Changes to a minibinder against UPF0102 protein IPV69_10020

The target was the bacterial UPF0102 protein IPV69_10020.

Target sequence: MSWIRNLFTPGTPTDAMGDRGENLAARHLRDNGYKIISRNFRCDAGEIDIIARDGTTIVFVEVKTRSYDDPTPEEQVNAAKQHKLTKAGKIYLSRYGIPQPPARFDIVAIVWPQGRDPIIRHTPHAFQATF

Starting binder sequence: HLSKKDKKRVKSINKEIKELKAKTKRLKKLVEAASEDESDEEEDERNELSFYILMRIKSTRVAIEAFAKIDPEIAKELMKKLKEVAALFKKYQ

Folding the sequences together gives this model.
């Protein structure tokens, strides 16, 4: 029982909060009928937090976890980040040959004030990308 | 009578079909071994393999259809092999 209490100790480092946020996002996606196929995909062009599918559509998911909602987590996925995510997504899709599956980018924002329940917002089609 | 380039295309397609059959048999074993105690990582591996096989079946069909313009009888034989793999896959996707 003691190790469970340690998982919820106040003052957990930001990296641990981000890891818990990604786990919440993964749970949310599974509960909403997505199938997760890869987490923490890395390549020379960048990283993608979660790769899931919605039917036959590949969904690249950026997870943003913050303790407050101003600025919103969604606002922090700027054009430079979108460009890096798009390049990483193209590299991932190359594994499927031609034709490639349709794909999109979603954001899962998690607002998680210390000592409070998280708020999860899932934005489908969060930005446009050309593959 | 096929060109050397076209013989290489047929060999590549046959290799892909053979690999897809092996991956589909692996998927079958993963599905049959899945339990209530399956970890998230095991589920994700099954999901990734399943989707990879699906998409490679689709791309292989396109390659066979393109080859039909060169030799329709060979393409028909290749398509029969691919359809057998697709039928097995459908049971376990």
């Amino acid at each position: 029982m003691s190790w469970i209490r340690n998982l919820f100790t106040p003052g957990t480092p930001t990296d641990a909060m981000g890891d818990r946020g990604e786990n919440l996002a993964a749970r949310h996606l599974r509960d909403n009928g997505y199938k997760i196929i890869s987490r923490n995909f890395r390549c020379d062009a960048g990283e993608i937090d979660i790769i899931a599918r919605d039917g036959t559509t590949i969904v690249f998911v950026e997870v943003k976890t913050r303790s407050y909602d101003d600025p919103t987590p969604e606002e922090q996925v700027n054009a430079a980040k979108q460009h890096k995510l798009t390049k990483a997504g193209k590299i991932y899709l190359s594994r499927y040959g031609i034709p490639q599956p349709p794909a999109r980018f979603d954001i899962v924002a998690i607002v998680w004030p210390q000592g409070r329940d998280p708020i999860i917002r899932h934005t489908p089609h969060a930005f446009q990308a050309t593959f | 009578h096929l060109s050397k380039k076209d013989k290489k295309r047929v060999k590549s397609i046959n290799k892909e079909i053979k690999e897809l059959k092996a991956k589909t048999k692996r998927l079958k074993k993963l599905v049959e071994a899945a339990s209530e105690d399956e970890s998230d990582e095991e589920e994700d591996e099954r999901n990734e393999l399943s989707f990879y096989i699906l998409m490679r079946i689709k791309s292989t069909r396109v390659a066979i259809e393109a080859f039909a313009k060169i030799d329709p009888e060979i393409a028909k034989e290749l398509m029969k092999k691919l359809k057998e793999v697709a039928a097995l896959f459908k049971k376990y996707q």

All structures and binding effects described here were predicted by computation, and none was measured.

The first design, N47H+E48G+Y52N, was predicted to destabilize the complex severely. In the starting binder's second helix, N47 had rested against target K35 and hydrogen-bonded to the I36 backbone. Binder E48 had met target I37 and formed a salt bridge with R95, while binder Y52 had lain against target R95 and Y96. The variant could not be placed reliably, and no single change could be blamed. The starting sequence remained the working design.

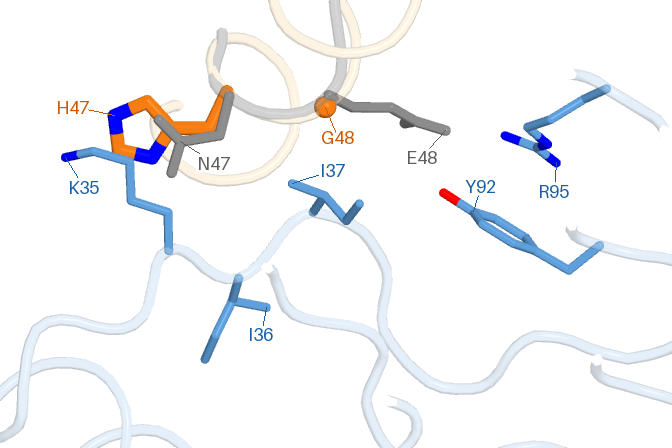
Binder changes N47H and E48G near target K35, I36, I37 and R95, with old side chains gray, new ones orange and target residues blue. Here and below, any dashes link polar atoms that lie close in one sampled model; some don't hold up in repeat predictions, and the text doesn't count them.

D44I, in the same helix, was predicted to stabilize the complex. The aspartate had touched target I36 and paired with R30. Isoleucine gave up that salt bridge but spread over the target strand at I36, I37 and R39, while binder E43 gained a salt bridge to target R30. Better coverage of the strand, with the arginine still paired, probably outweighed the packing lost by binder D40 on target R30 and binder R56 on target Y96. D44I entered the working design.

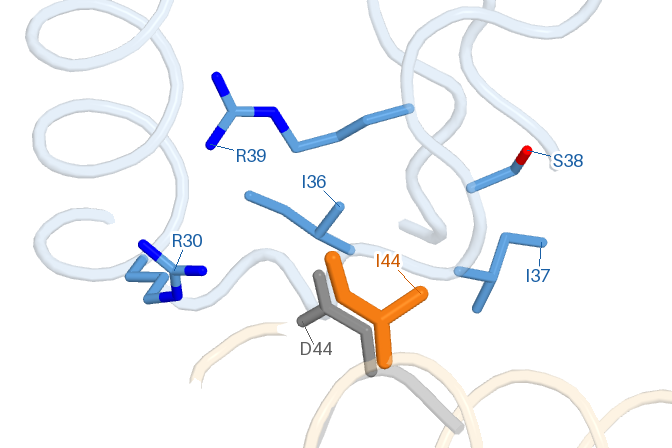
Binder change D44I beside target R30, I36, I37 and R39.

E43L+R56E was expected to hurt and was dropped. Binder E43 had leaned on target R30 and paired with its charge, whereas binder R56 had only grazed target Y96 and G97. Neither replacement held a steady contact. The lost salt bridge was a plausible cause, though the changes were not tested separately.

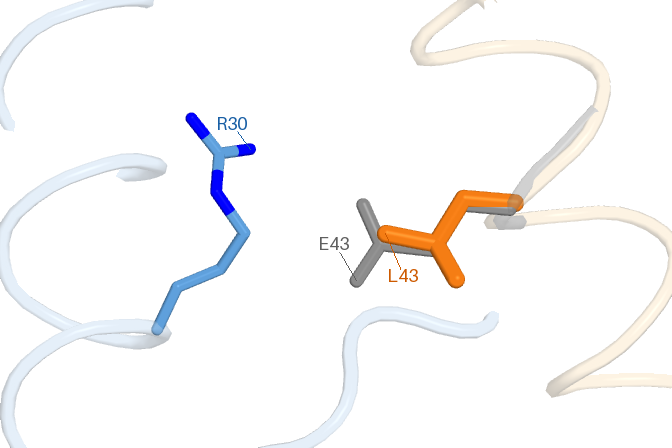
Binder change E43L with target R30.

N47F left predicted stability about the same. Phenylalanine still lay against target K35 but could not make asparagine's hydrogen bond to the I36 backbone. Contact between the ring and the lysine's hydrocarbon stretch may have offset that loss. The working design kept N47.

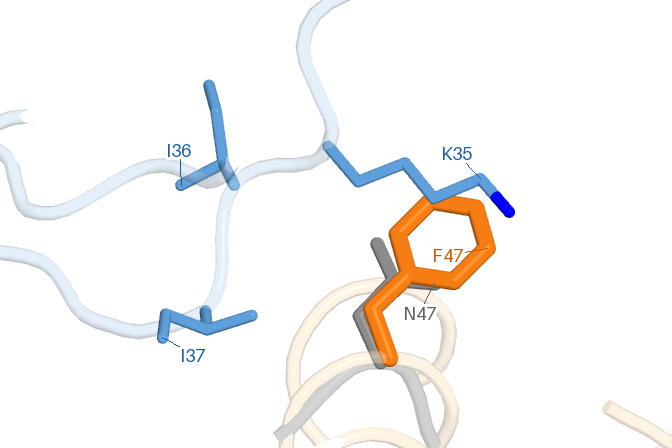
Binder change N47F next to target K35, I36 and I37.

Y52F was expected neither to help nor to hurt. Both rings rested on target Y96, which suggested that the hydroxyl of the binder's tyrosine added little. The change was not carried forward.

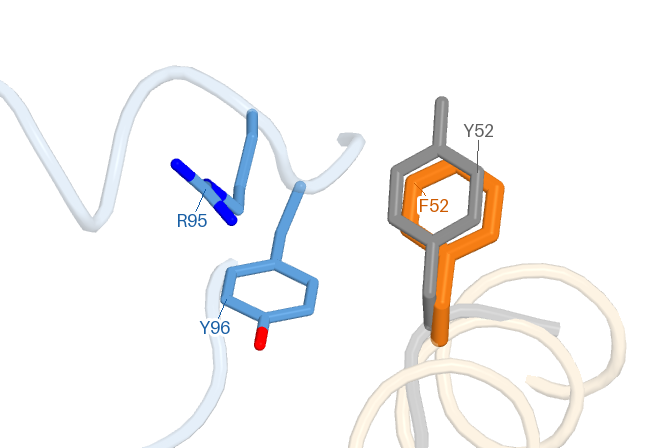
Binder change Y52F alongside target R95 and Y96.

With E48W, the prediction was a less stable complex. Tryptophan preserved the contact with target I37 but lost the salt bridge to R95. A larger nonpolar surface apparently could not substitute for a negative charge beside that arginine, and binder E48 stayed.

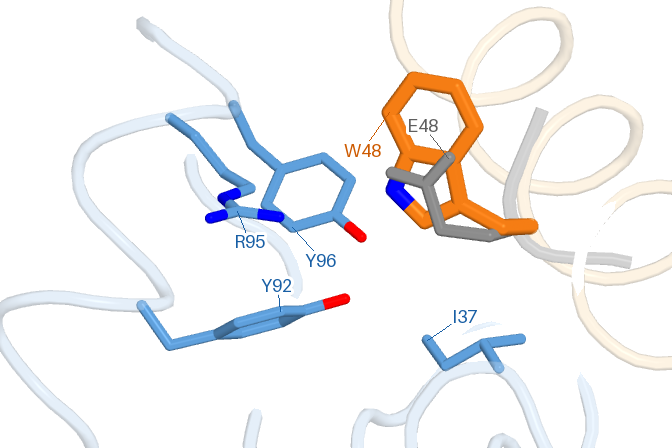
Binder change E48W among target I37, Y92, R95 and Y96.

M55K was expected to hurt badly. Binder M55 had packed against the rings of target Y96 and P101, and with lysine no dependable bound arrangement emerged. The two side chains are similarly long and flexible, so the likely problem was a positive charge on a largely nonpolar patch of an arginine-rich surface. Methionine was retained.

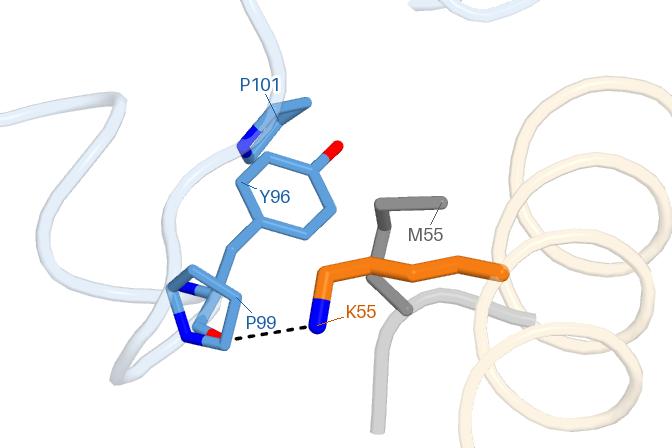
Binder change M55K near target Y96, P99 and P101.

F51G was predicted to destabilize the complex. The binder's phenyl ring had reached target R53, T56, I58, Y96 and P101, whereas glycine only brushed R53. Binder M55 picked up a contact with target T56, apparently too little to replace the ring. Glycine may also have loosened the helix. The working design kept F51.

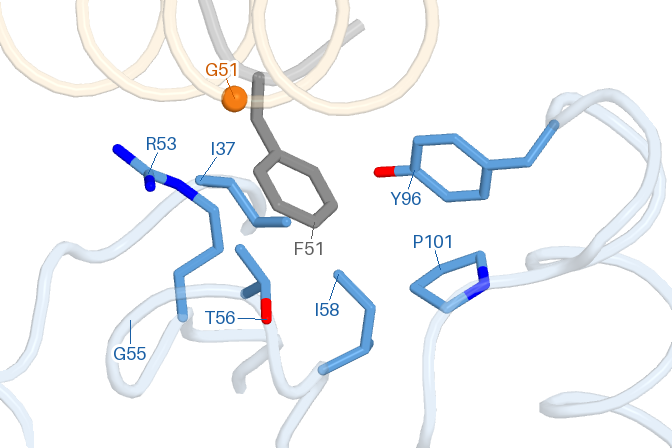
Binder change F51G with target R53, T56, I58, Y96 and P101.

For I44V+E48Q+S59H, the prediction was strong destabilization. Binder V44 held only target I37, losing I36 and R39. Binder Q48 stayed on target I37 and hydrogen-bonded to its backbone, but had no salt bridge to R95. Binder H59 traded serine's contact with target G97 for glancing ones with Y96, I98 and P99. Any of these losses could have contributed, and all three changes were discarded.

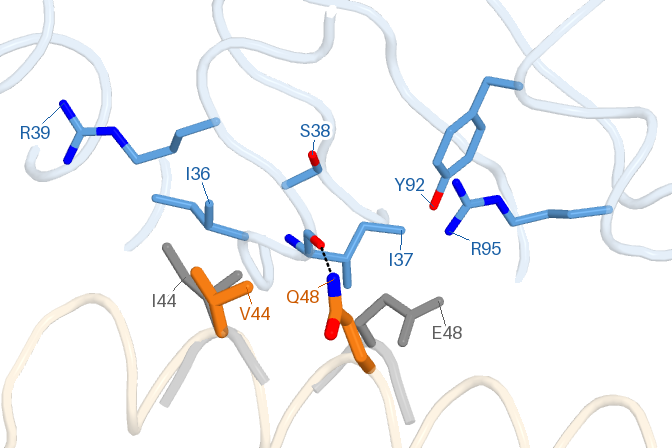
Binder changes I44V and E48Q beside target I36, I37, R39 and R95.

I44L was expected to hurt and was not kept. Leucine retained target I36, I37 and R39 and added S38. Binder N47 also reached target I37, and binder E48 gained a hydrogen bond to target Y92. These added contacts did not explain the result. One possibility was that the site preferred isoleucine's shape, which branches closer to the backbone.

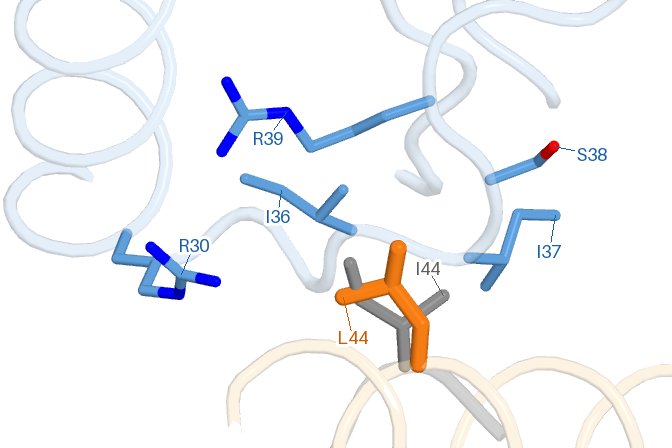
Binder change I44L against target I36, I37, S38 and R39.

I44W was predicted to destabilize the complex greatly. Tryptophan met the same target residues as isoleucine, I36, I37 and R39, and binder E48 again gained a hydrogen bond to target Y92. The contacts alone gave no reason for the decline, although the bulky indole may have fitted poorly between helix and strand. Binder I44 remained.

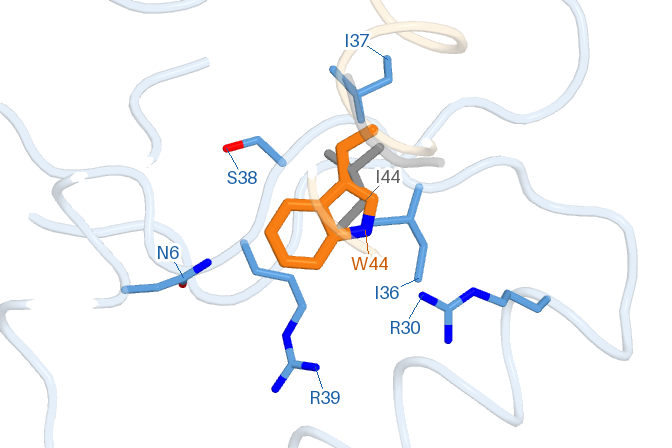
Binder change I44W near target R30, I36, I37 and R39.

N47L+F51R was expected to hurt severely and was set aside. It removed the binder's hydrogen bond to the target I36 backbone and replaced the ring lying on target I58, Y96 and P101 with a charged group. No reliable binding position was found. Since binder position 47 had tolerated phenylalanine, suspicion fell more on the arginine, which target R53 might repel, but its effect was not isolated.

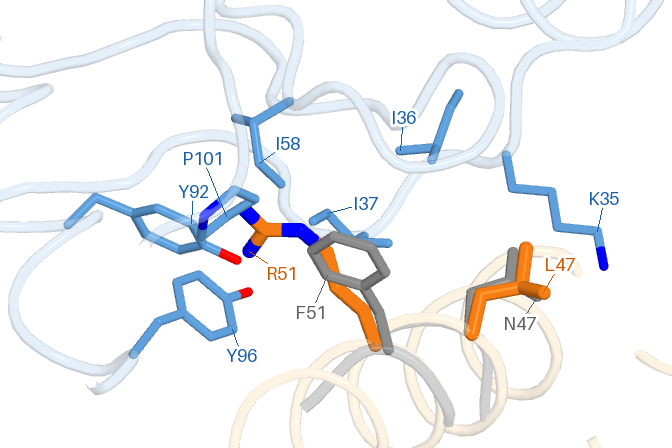
Binder changes N47L and F51R, overlaid on the earlier design's pose, with target K35, I36, I58, Y96 and P101.

A large loss of complex stability was predicted for N47L+E48V+L54Q. The binder gave up the groups that had bonded to the target I36 backbone and paired with target R95, while binder L54 had only skimmed target R53 and T56. The variant's placement was uncertain. Losing both polar anchors together may have been too costly, and the working design was unchanged.

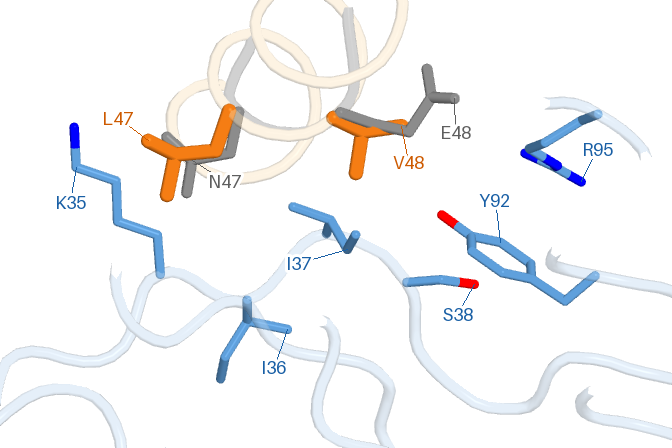
Binder changes N47L and E48V, overlaid on the earlier design's pose, with target K35, I36, I37 and R95.

I44T made little difference to predicted stability and was not adopted. Threonine kept target I36 and I37 while letting go of R39. Like isoleucine, and unlike leucine or tryptophan, it branches at the beta carbon, so compact shape seemed to matter more than hydrophobicity. Valine shares that branching, but it had been tried only alongside other changes.

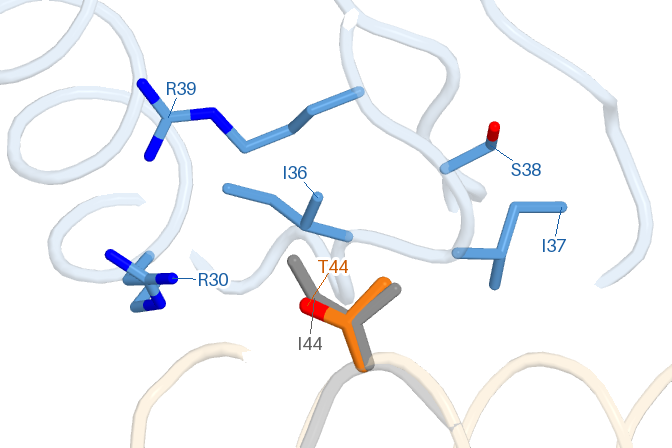
Binder change I44T beside target I36, I37 and R39.

D40S was expected to be roughly neutral. Aspartate's salt bridge to target R30 gave way to a faint contact from serine. Binder E43 also paired with that arginine in the working design, which may have cushioned the loss. The serine was not carried forward.

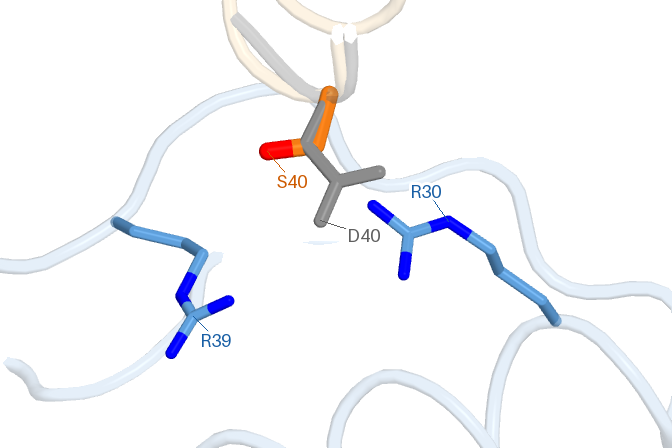
Binder change D40S with target R30 and R39.

With M55V+S59I, the complex was predicted to be about as stable as before. Binder V55 held the same target residues as methionine, Y96 and P101, which suggested that a smaller uncharged side chain could serve on that patch. Binder I59 kept serine's contact with target G97 and extended to I98, and binder R56 gained a hydrogen bond to the target Y96 backbone. The extra contacts brought no clear benefit, and neither change entered the working design.

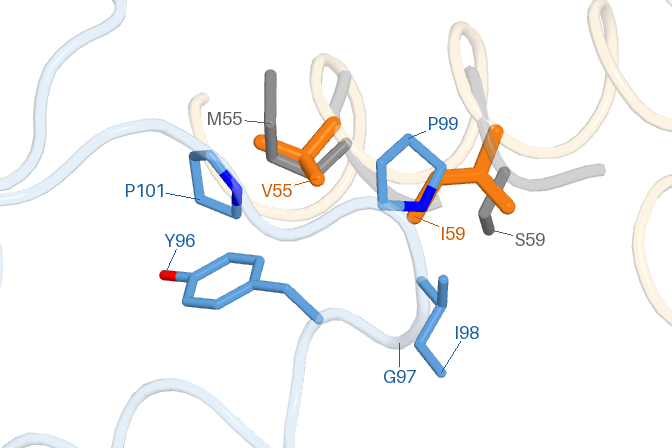
Binder changes M55V and S59I beside target Y96, G97, I98 and P101.

D40E+E48D was expected to help. Binder D40 had paired only with target R30, whereas the longer glutamate lay against both R30 and R39 and formed salt bridges with each. Binder D48, though shorter than before, preserved the contact with target I37 and the salt bridge to R95. The added reach at position 40 offered a plausible explanation, but neither change was tried alone. Both joined the working design.

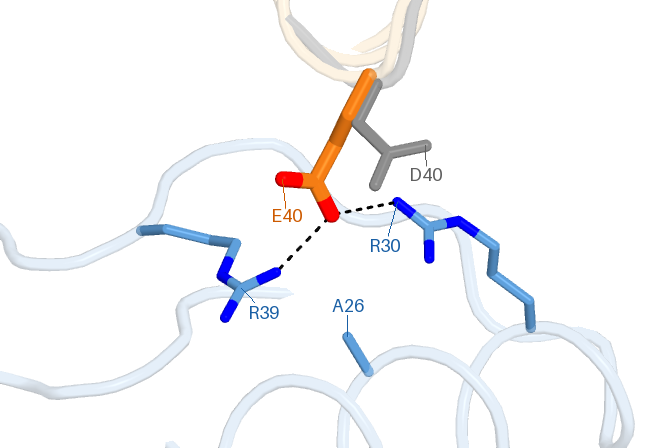
Binder change D40E near target A26, R30 and R39.

L54E was predicted neither to stabilize nor to destabilize the complex appreciably. Leucine had made marginal contact with target T56, and glutamate formed a salt bridge with target R53. At the edge of the interface, that pairing may only have repaid the cost of drawing the charges away from water. Binder L54 was kept.

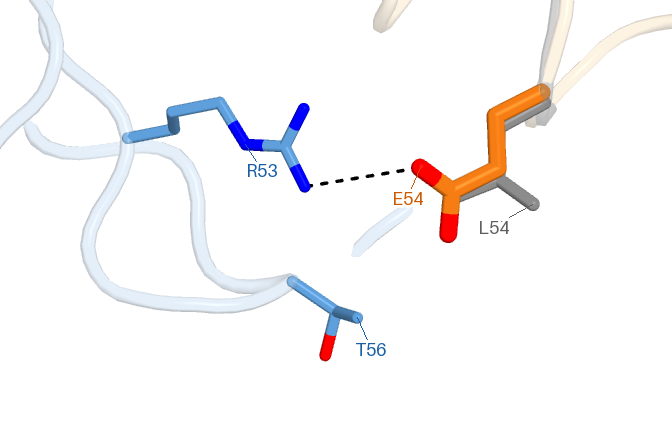
Binder change L54E next to target R53 and T56.

M55H+K58F+S59A was predicted to stabilize the complex. Binder H55 kept methionine's contacts with target Y96 and P101, added Q100 and hydrogen-bonded to the P99 backbone. Binder A59 sat on target P99, where serine had met G97, and binder F58 lightly touched that proline, where lysine had lacked a steady partner. Binder R56 gained a hydrogen bond to the target I98 backbone, while binder E40 and Y52 lost packing on target R30 and R95, respectively. A closer fit to the target loop probably explained the gain, though no single change could be credited. All three were carried forward.

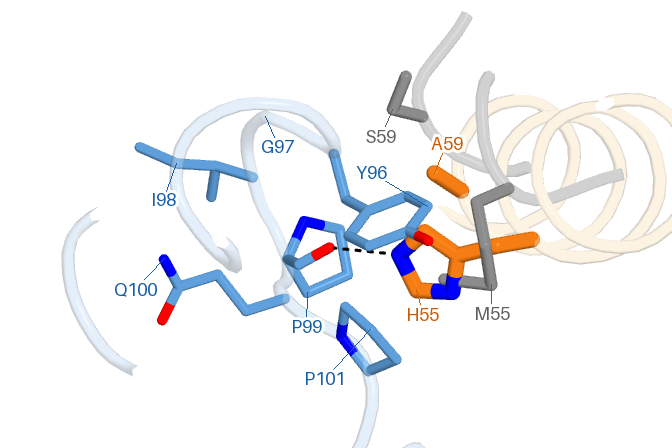
Binder changes M55H and S59A along target Y96, G97, I98, P99, Q100 and P101.

That design was the best overall, carrying D40E+D44I+E48D+M55H+K58F+S59A. It was predicted to form a far more stable complex than the starting binder, and its interface was modelled with confidence.

Final binder sequence: HLSKKDKKRVKSINKEIKELKAKTKRLKKLVEAASEDESEEEEIERNDLSFYILHRIFATRVAIEAFAKIDPEIAKELMKKLKEVAALFKKYQ

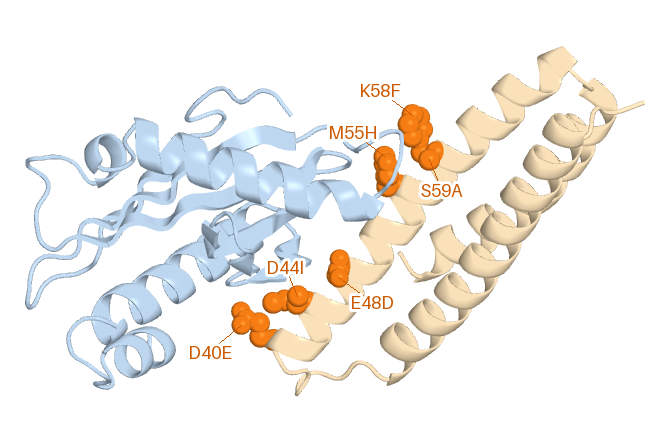
The whole final complex, with the target pale blue, the binder pale orange and the side chains that differ from the start as orange spheres.

Against this target, the predictions favored a binder helix with acidic residues around a mostly nonpolar center. In that center, binder F51 covered target R53, T56, I58, Y96 and P101, and either tyrosine or phenylalanine served at binder position 52 against target Y96. Binder position 44 did best with isoleucine or threonine on the target strand at I36 and I37. Position 55 accepted methionine and, alongside other changes, valine or histidine, and in the best design binder H55 and R56 both hydrogen-bonded to the backbone of the target loop. The favored acids were binder E40 facing target R30 and R39, binder E43 facing target R30, and aspartate or glutamate at binder position 48 facing target R95. Binder positions 47 and 54 each tolerated the one change tried there alone.

The predictions argued against a positive charge at binder position 55, and probably at 51, and against stripping the ring from 51. They also disfavored aspartate, leucine and especially tryptophan at 44, and every design that gave up the acid at 43 or 48 was expected to hurt.